# Mutating a nanobody against archease

The target is archease from the Methanomada group of archaea, and the binder is a nanobody, a single antibody variable domain.

Target sequence: MKKFEFFDVTADIGFYAYGNNLNEAFENAGLALFNIISKTDNINPITSKSFEITSEDKVSLLYDFLEELLFLHEIEFMLFSEFKVMIDKIDDGYHLNATIEGEDINWDKHYRGDEVKAITFHKMNIVEGNAVKLSAIVDL

Starting nanobody: QLQLVESGGGLVQAGGSMRLSCAASGTVEIRAAGWHRQAPGKQRELVAKIRYDSPSYDDSVKGRFTISRDNTKNTVYLQMNSLKVEDTAVYYCAARVRFGTSRTYWGQGTQVTVSS

Backbone model:
Amino acid sequence: MKKFEFFDVTADIGFYAYGNNLNEAFENAGLALFNIISKTDNINPITSKSFEITSEDKVSLLYDFLEELLFLHEIEFMLFSEFKVMIDKIDDGYHLNATIEGEDINWDKHYRGDEVKAITFHKMNIVEGNAVKLSAIVDL
Amino acid sequence: QLQLVESGGGLVQAGGSMRLSCAASGTVEIRAAGWHRQAPGKQRELVAKIRYDSPSYDDSVKGRFTISRDNTKNTVYLQMNSLKVEDTAVYYCAARVRFGTSRTYWGQGTQVTVSS
């Protein structure tokens, strides 16, 4: 099963991400994001960061997850290539634990892809069956 | 266009204190923020960040600097105590601000000079 694929949206970029479950689909959404920003094959997973998110529904959780990744990239000056996600249903929504791995940006080493300015809710969706497919569009 | 406006920089003697402010224009929500600094001839480095009211600090400033956020004023603060000459730098705030879509903005920088 492919992990992700891109589609063009005028001046922006969209992706689908796939998983056998919700955790894996979110992990592959993180991978897709960093394959817009760079190329994850060239990012060594030597420094770990962790965070938690609580959201009312799965789409808001996906938005908040991608938002946190983008913020950490921008403020920590890091690129990420490995993503471990654990999502649990709670009384009033969903709780996500993430551990992500990457390294400090070195543009002499790393591929300089597109600058992602924002995660959007536009056409953000999650379809769950035997497998999970999610979609997102980011502003460039 | 939304802007972050930094204030509070200036000249201070070693051992002194200073508070930097970073205010977002308009009616917005600051979701996360950080303070960076860049000393002459050095690369910009993160000194403090805050997310979900959980602060984090670089080891060089831990115990001396405090980052905080006032949600009612859409303002982020950096309280700097026990200042050292080594803290001399231009200080930049960064914030992830929700104004429709959330985006990260950077301030223009404010000079902090610590004299011995």

Residues are numbered sequentially along each chain, without an antibody numbering scheme. The site on archease is mostly helical and strongly acidic. D64, E67, E68, E74 and E76 lie among the aromatic and aliphatic side chains of Y63, F71, L72 and I75. A loop contributes F77, and strands contribute E52, K117, A118 and D139.

The starting nanobody meets this surface with its three binding loops, CDR1 to CDR3, and with part of its framework. Each trial mutates the best design so far, called the parent. All structures and effects on binding are computed from models of the complex, not measured.

## Trial 1: K49Y

Replacing lysine with tyrosine at position 49 of CDR2 is predicted to impair binding severely. In the parent, K49 forms a salt bridge with target E76. Tyrosine is neutral and bulkier, so loss of the charge pair is a plausible cause, although the mutant cannot be placed reliably on the target.

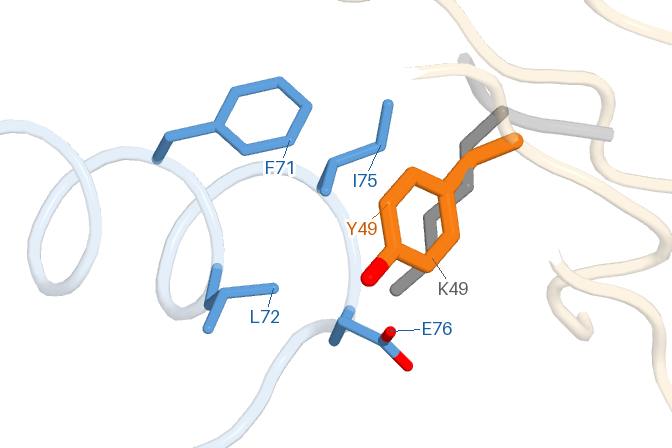
K49Y near target F71, L72, I75 and E76, with the old side chain in gray, the new one in orange and target residues in blue. Here and below, any dashes link polar atoms that lie close in one sampled model; the text counts only contacts that most of the models share.

## Trial 2: A33L

The CDR1 mutation A33L is computed to be strongly unfavorable. The original alanine only grazes target F71 and I75, and the leucine mutant has no well-defined binding mode. A small residue beside hydrophobic groups does not necessarily mark a cavity, and here there may be no room for three more carbons.

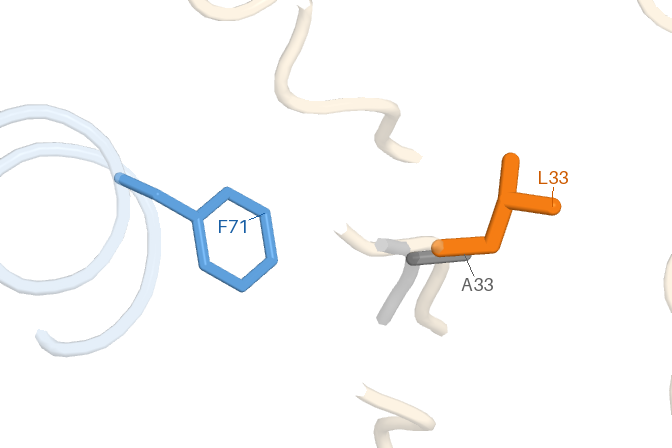
A33L beside target F71, with the mutant superimposed on the parent's pose.

## Trial 3: R103K

Exchanging arginine for lysine at position 103 of CDR3 is predicted to impair binding greatly. R103 rests against target K117, whereas the lysine mutant's placement is uncertain. Since the charge is conserved, arginine's longer reach or flat guanidinium group may matter, but this contact alone does not explain so large an effect.

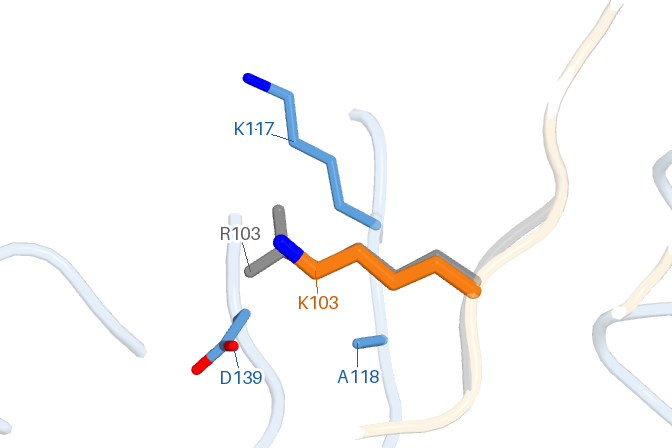
R103K with target K117, A118 and D139.

## Trial 4: Y52R

In CDR2, Y52R is computed to be highly unfavorable. The nanobody's Y52 has no persistent contact with archease, and the mutant yields no dependable complex, so contacts leave the result unexplained. Adding positive charge is evidently no guarantee of a predicted gain, even against an acidic site.

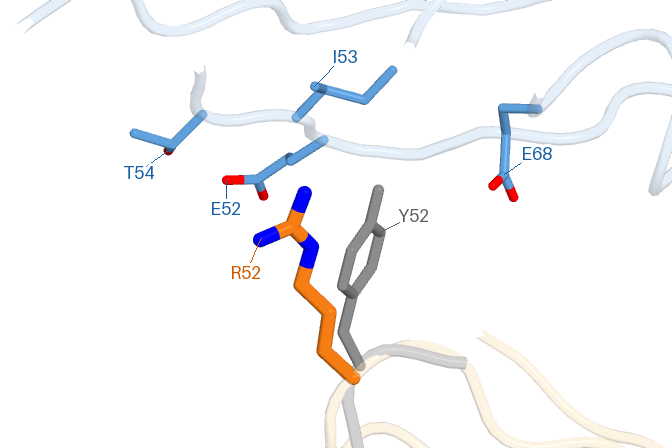
The nanobody's Y52R with target E52, I53, T54 and E68.

## Trial 5: R96L

Substituting leucine for arginine at position 96 of CDR3 is predicted to improve binding. R96 lies against target E67, L70 and F71 and forms salt bridges with E67 and E74. Leucine gives up those bridges but still packs against E67 and F71. Meanwhile, the nanobody's R51 gains a salt bridge to target E67, and its R31 comes to rest against that glutamate.

A compact hydrophobic group probably suits the aromatic ring, while neighboring arginines can take over the charge pairing. The R96L mutant becomes the parent.

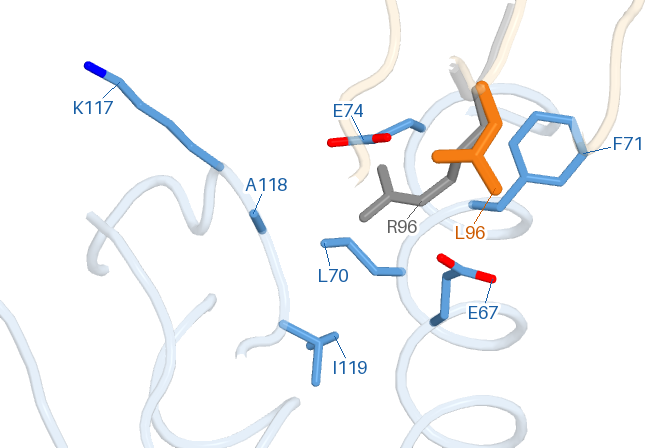
R96L among target residues including E67, L70, F71 and E74.

## Trial 6: R31Y

Tyrosine in place of R31 in CDR1 is predicted to impair binding sharply. The arginine forms salt bridges with target D64 and E67 and also packs against E67. No trustworthy arrangement emerges for the mutant, which suggests that a neutral ring cannot replace a cation beside these carboxylates.

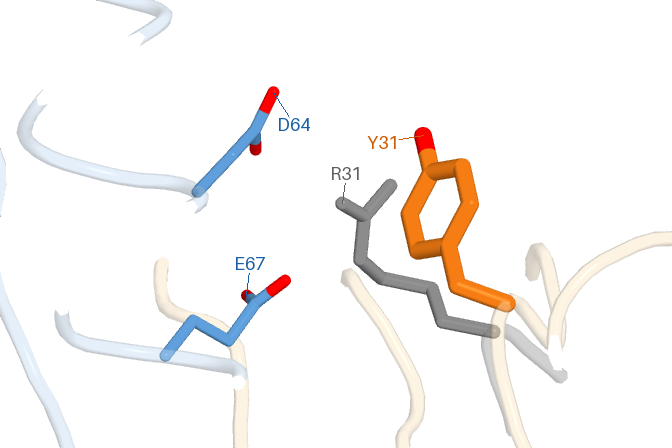
R31Y with target D64 and E67.

## Trial 7: L96V

Shortening the CDR3 leucine through L96V is computed to be very unfavorable. L96 contacts target E67 and F71, but the valine complex is too uncertain for contacts to be assigned. Valine is shorter and branches nearer the backbone, so hydrophobicity seems to help only with suitable reach and shape.

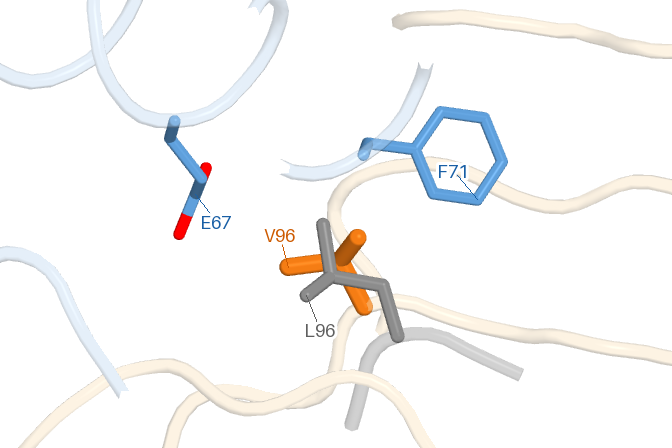
L96V beside target E67 and F71.

## Trial 8: A32G

Removing a methyl group from CDR1 with A32G is computed to be favorable. Alanine sits against target F71, which glycine only brushes. In exchange, the nanobody's R51 gains packing against target F71, and its T104 against target E74.

The extra space or backbone freedom may let the surrounding side chains settle closer. A32G joins R96L in the parent.

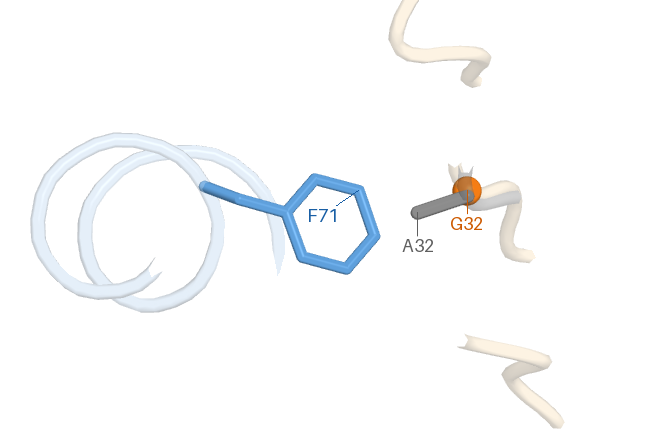
A32G next to target F71.

## Trial 9: R51F

The CDR2 mutation R51F is predicted to impair binding. R51 forms salt bridges with target E67 and E68 while lying against E68 and F71. Phenylalanine preserves only the packing.

Elsewhere, the nanobody's L46 and K49 gain packing against target E76, its R98 pairs with target D64, and its R103 loses a close like-charge approach to target K117. These changes apparently fail to repay the lost bridges.

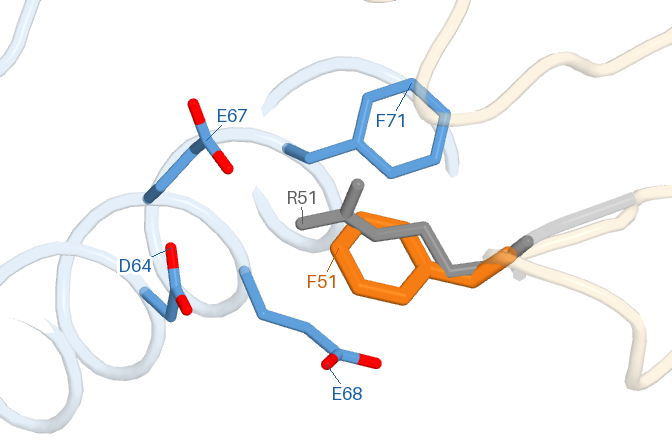
R51F with target D64, E67, E68 and F71.

## Trial 10: G32R

Introducing arginine into CDR1 through G32R is computed to be strongly unfavorable. The parent's glycine makes only glancing contact with target F71, and the mutant has no reliable docking geometry. With glycine also preferred over alanine, the simplest inference is that space is limited here, despite the nearby acidic groups.

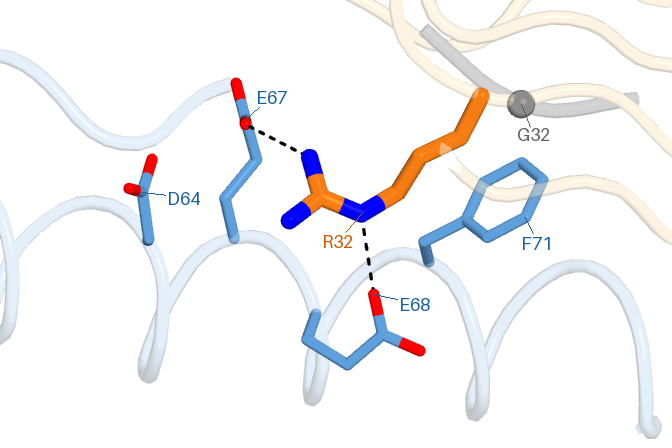
G32R near target D64, E67, E68 and F71.

## Trial 11: S102W

Changing S102 of CDR3 to tryptophan is predicted to impair binding severely. Serine hydrogen-bonds to target E67. Tryptophan instead lies against target Y63 and E67 and makes a backbone hydrogen bond with Y63, while the nanobody's R31 loses its packing against E67. The bulky ring probably disturbs the polar contacts around this glutamate at a cost greater than its new contacts can offset.

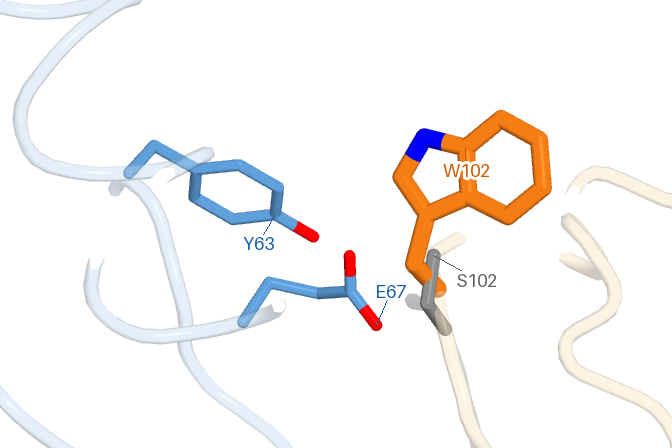
S102W beside target Y63 and E67.

## Trial 12: R51H

Histidine in place of R51 in CDR2 is computed to be unfavorable. It retains packing against target E68 and F71 and hydrogen-bonds to E68, but the salt bridges to E67 and E68 disappear. The nanobody also gains packing from K49 to target E76 and from S102 to target E67.

Histidine is shorter than arginine and usually neutral. Taken with phenylalanine, it suggests that this position needs a long, charged side chain.

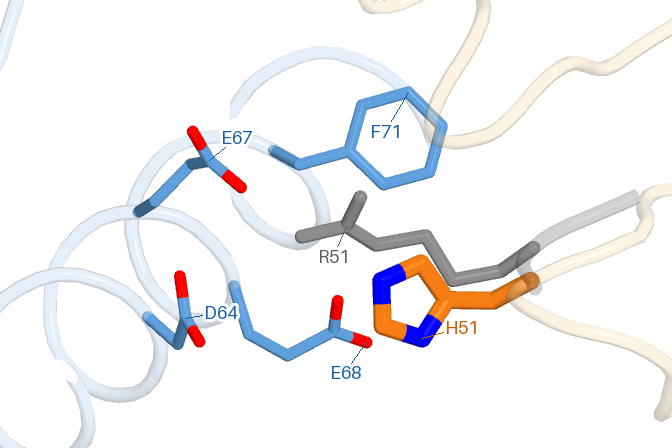
R51H with target D64, E67, E68 and F71.

## Trial 13: R31K

The CDR1 mutation R31K is predicted to improve binding. Arginine bridges target D64 and E67 and packs against E67, whereas lysine keeps just the salt bridge to E67. These reduced contacts do not account for the gain, though both residues supply the positive charge that tyrosine lacks. The parent now carries R31K/A32G/R96L.

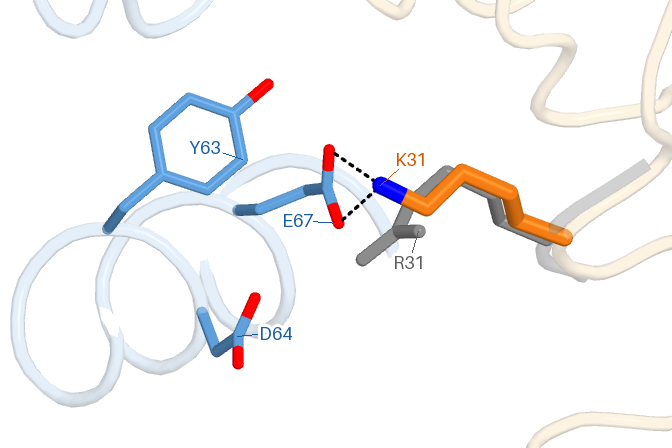
R31K near target Y63, D64 and E67.

## Trial 14: T104V

In CDR3, T104V is computed to be roughly neutral. Threonine both hydrogen-bonds to target E74 and packs against it. Valine, similar in shape but without a hydroxyl, keeps only the packing, and the nanobody's R103 loses a salt bridge with target D139. Shape may therefore count for more than the hydrogen bond at position 104. The parent keeps its threonine.

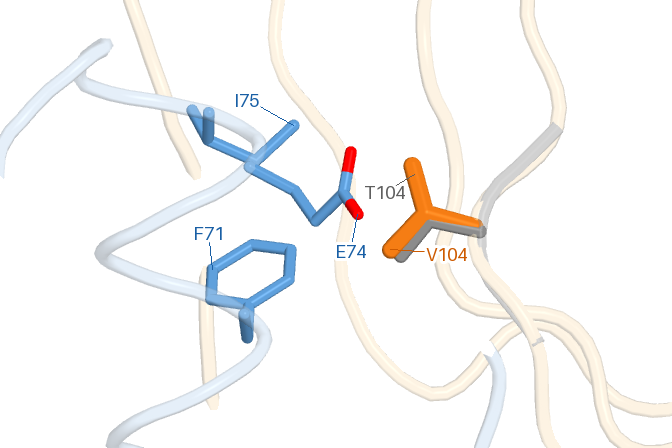
T104V with target F71, E74 and I75.

## Trial 15: R51F

Made in the parent that carries K31, the CDR2 mutation R51F is predicted to impair binding greatly. Arginine's salt bridges to target E67 and E68 are lost, leaving a ring against E68 and F71. The nanobody's L46, S102 and T104 gain packing, while its R103 loses contact with target K117.

The penalty is larger than in trial 9, perhaps because this parent relies more heavily on R51 to engage the acidic helix.

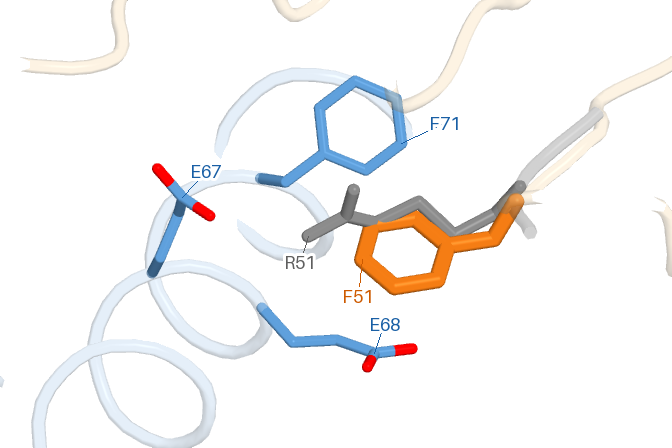
R51F beside target E67, E68 and F71.

## Trial 16: L96R

Restoring the starting CDR3 arginine with L96R is computed to be highly unfavorable. Where leucine rests against target E67 and F71, arginine forms a salt bridge with E67 and packs against L70 and F71. The nanobody's K31 and R51 both lose their bridges to that glutamate, and its S102 loses its hydrogen bond.

R96 appears to compete with its own neighbors for one carboxylate, which also offers an explanation for trial 5.

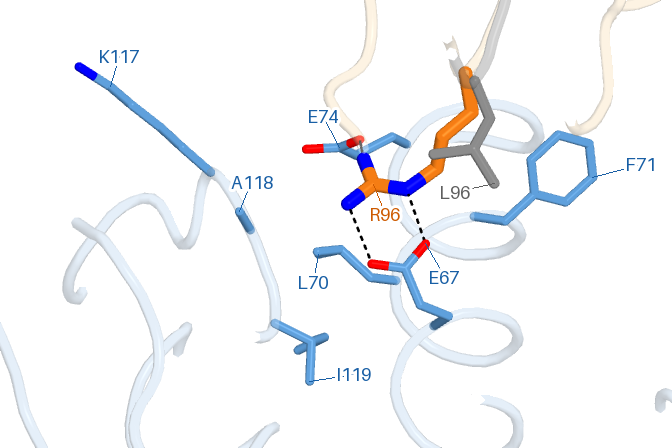
L96R among target residues including E67, L70, F71 and E74.

## Trial 17: S102R

Arginine in place of S102 in CDR3 is predicted to impair binding sharply. The serine hydrogen-bonds to target E67, and the mutant cannot be positioned with confidence. As tryptophan also fares poorly here, bulk is the likeliest shared cause, possibly compounded by another cation near an already paired glutamate.

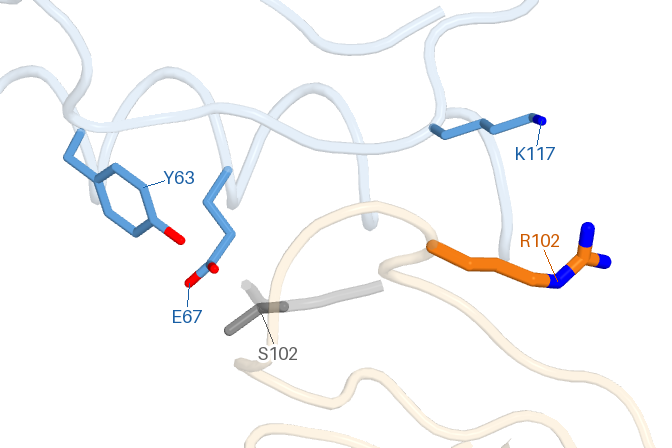
S102R superimposed on the parent's pose, with target Y63, E67 and K117.

## The resulting design

The best design is R31K/A32G/R96L, a combination predicted to improve binding greatly over the starting nanobody. Its interface is modelled with confidence.

Final nanobody: QLQLVESGGGLVQAGGSMRLSCAASGTVEIKGAGWHRQAPGKQRELVAKIRYDSPSYDDSVKGRFTISRDNTKNTVYLQMNSLKVEDTAVYYCAALVRFGTSRTYWGQGTQVTVSS

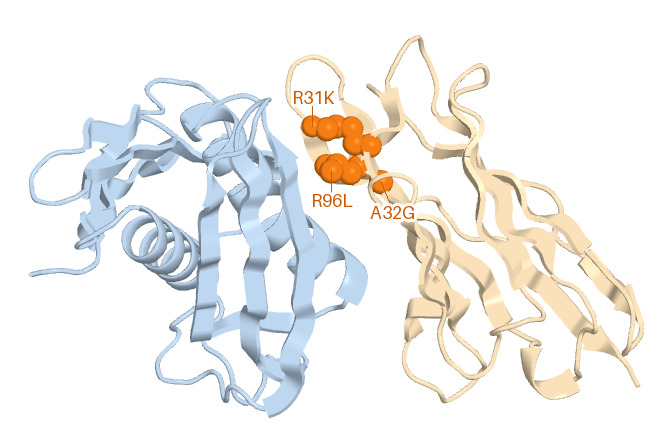
The whole final complex, with archease in pale blue, the nanobody in pale orange and the side chains that differ from the start as orange spheres.

## What archease asks of a binder

The predictions favor carefully placed positive charges along the acidic helix. Target E67 is the focus, accepting salt bridges from the nanobody's K31 and R51 and a hydrogen bond from its small S102. R51 also pairs with target E68, and the nanobody's K49 with target E76. The two cations are not interchangeable: lysine is preferred at binder position 31, but arginine at 103, where it reaches target K117 and D139.

Around target F71, the models favor leucine at binder position 96, glycine at 32 and alanine at 33. Position 104 accepts threonine or valine against target E74. The nanobody's framework residues H36, R44, L46 and W106 cover the patch formed by target I75 and F77, although no trial tests their importance.

The predictions argue against replacing the cations at binder positions 31, 49 and 51 with aromatic rings, adding bulk at 32, 33 or 102, and exchanging the tyrosine at 52 for arginine. At position 96, they disfavor both the shorter valine and an arginine, whose own salt bridge seems to come at the expense of its neighbors' contacts.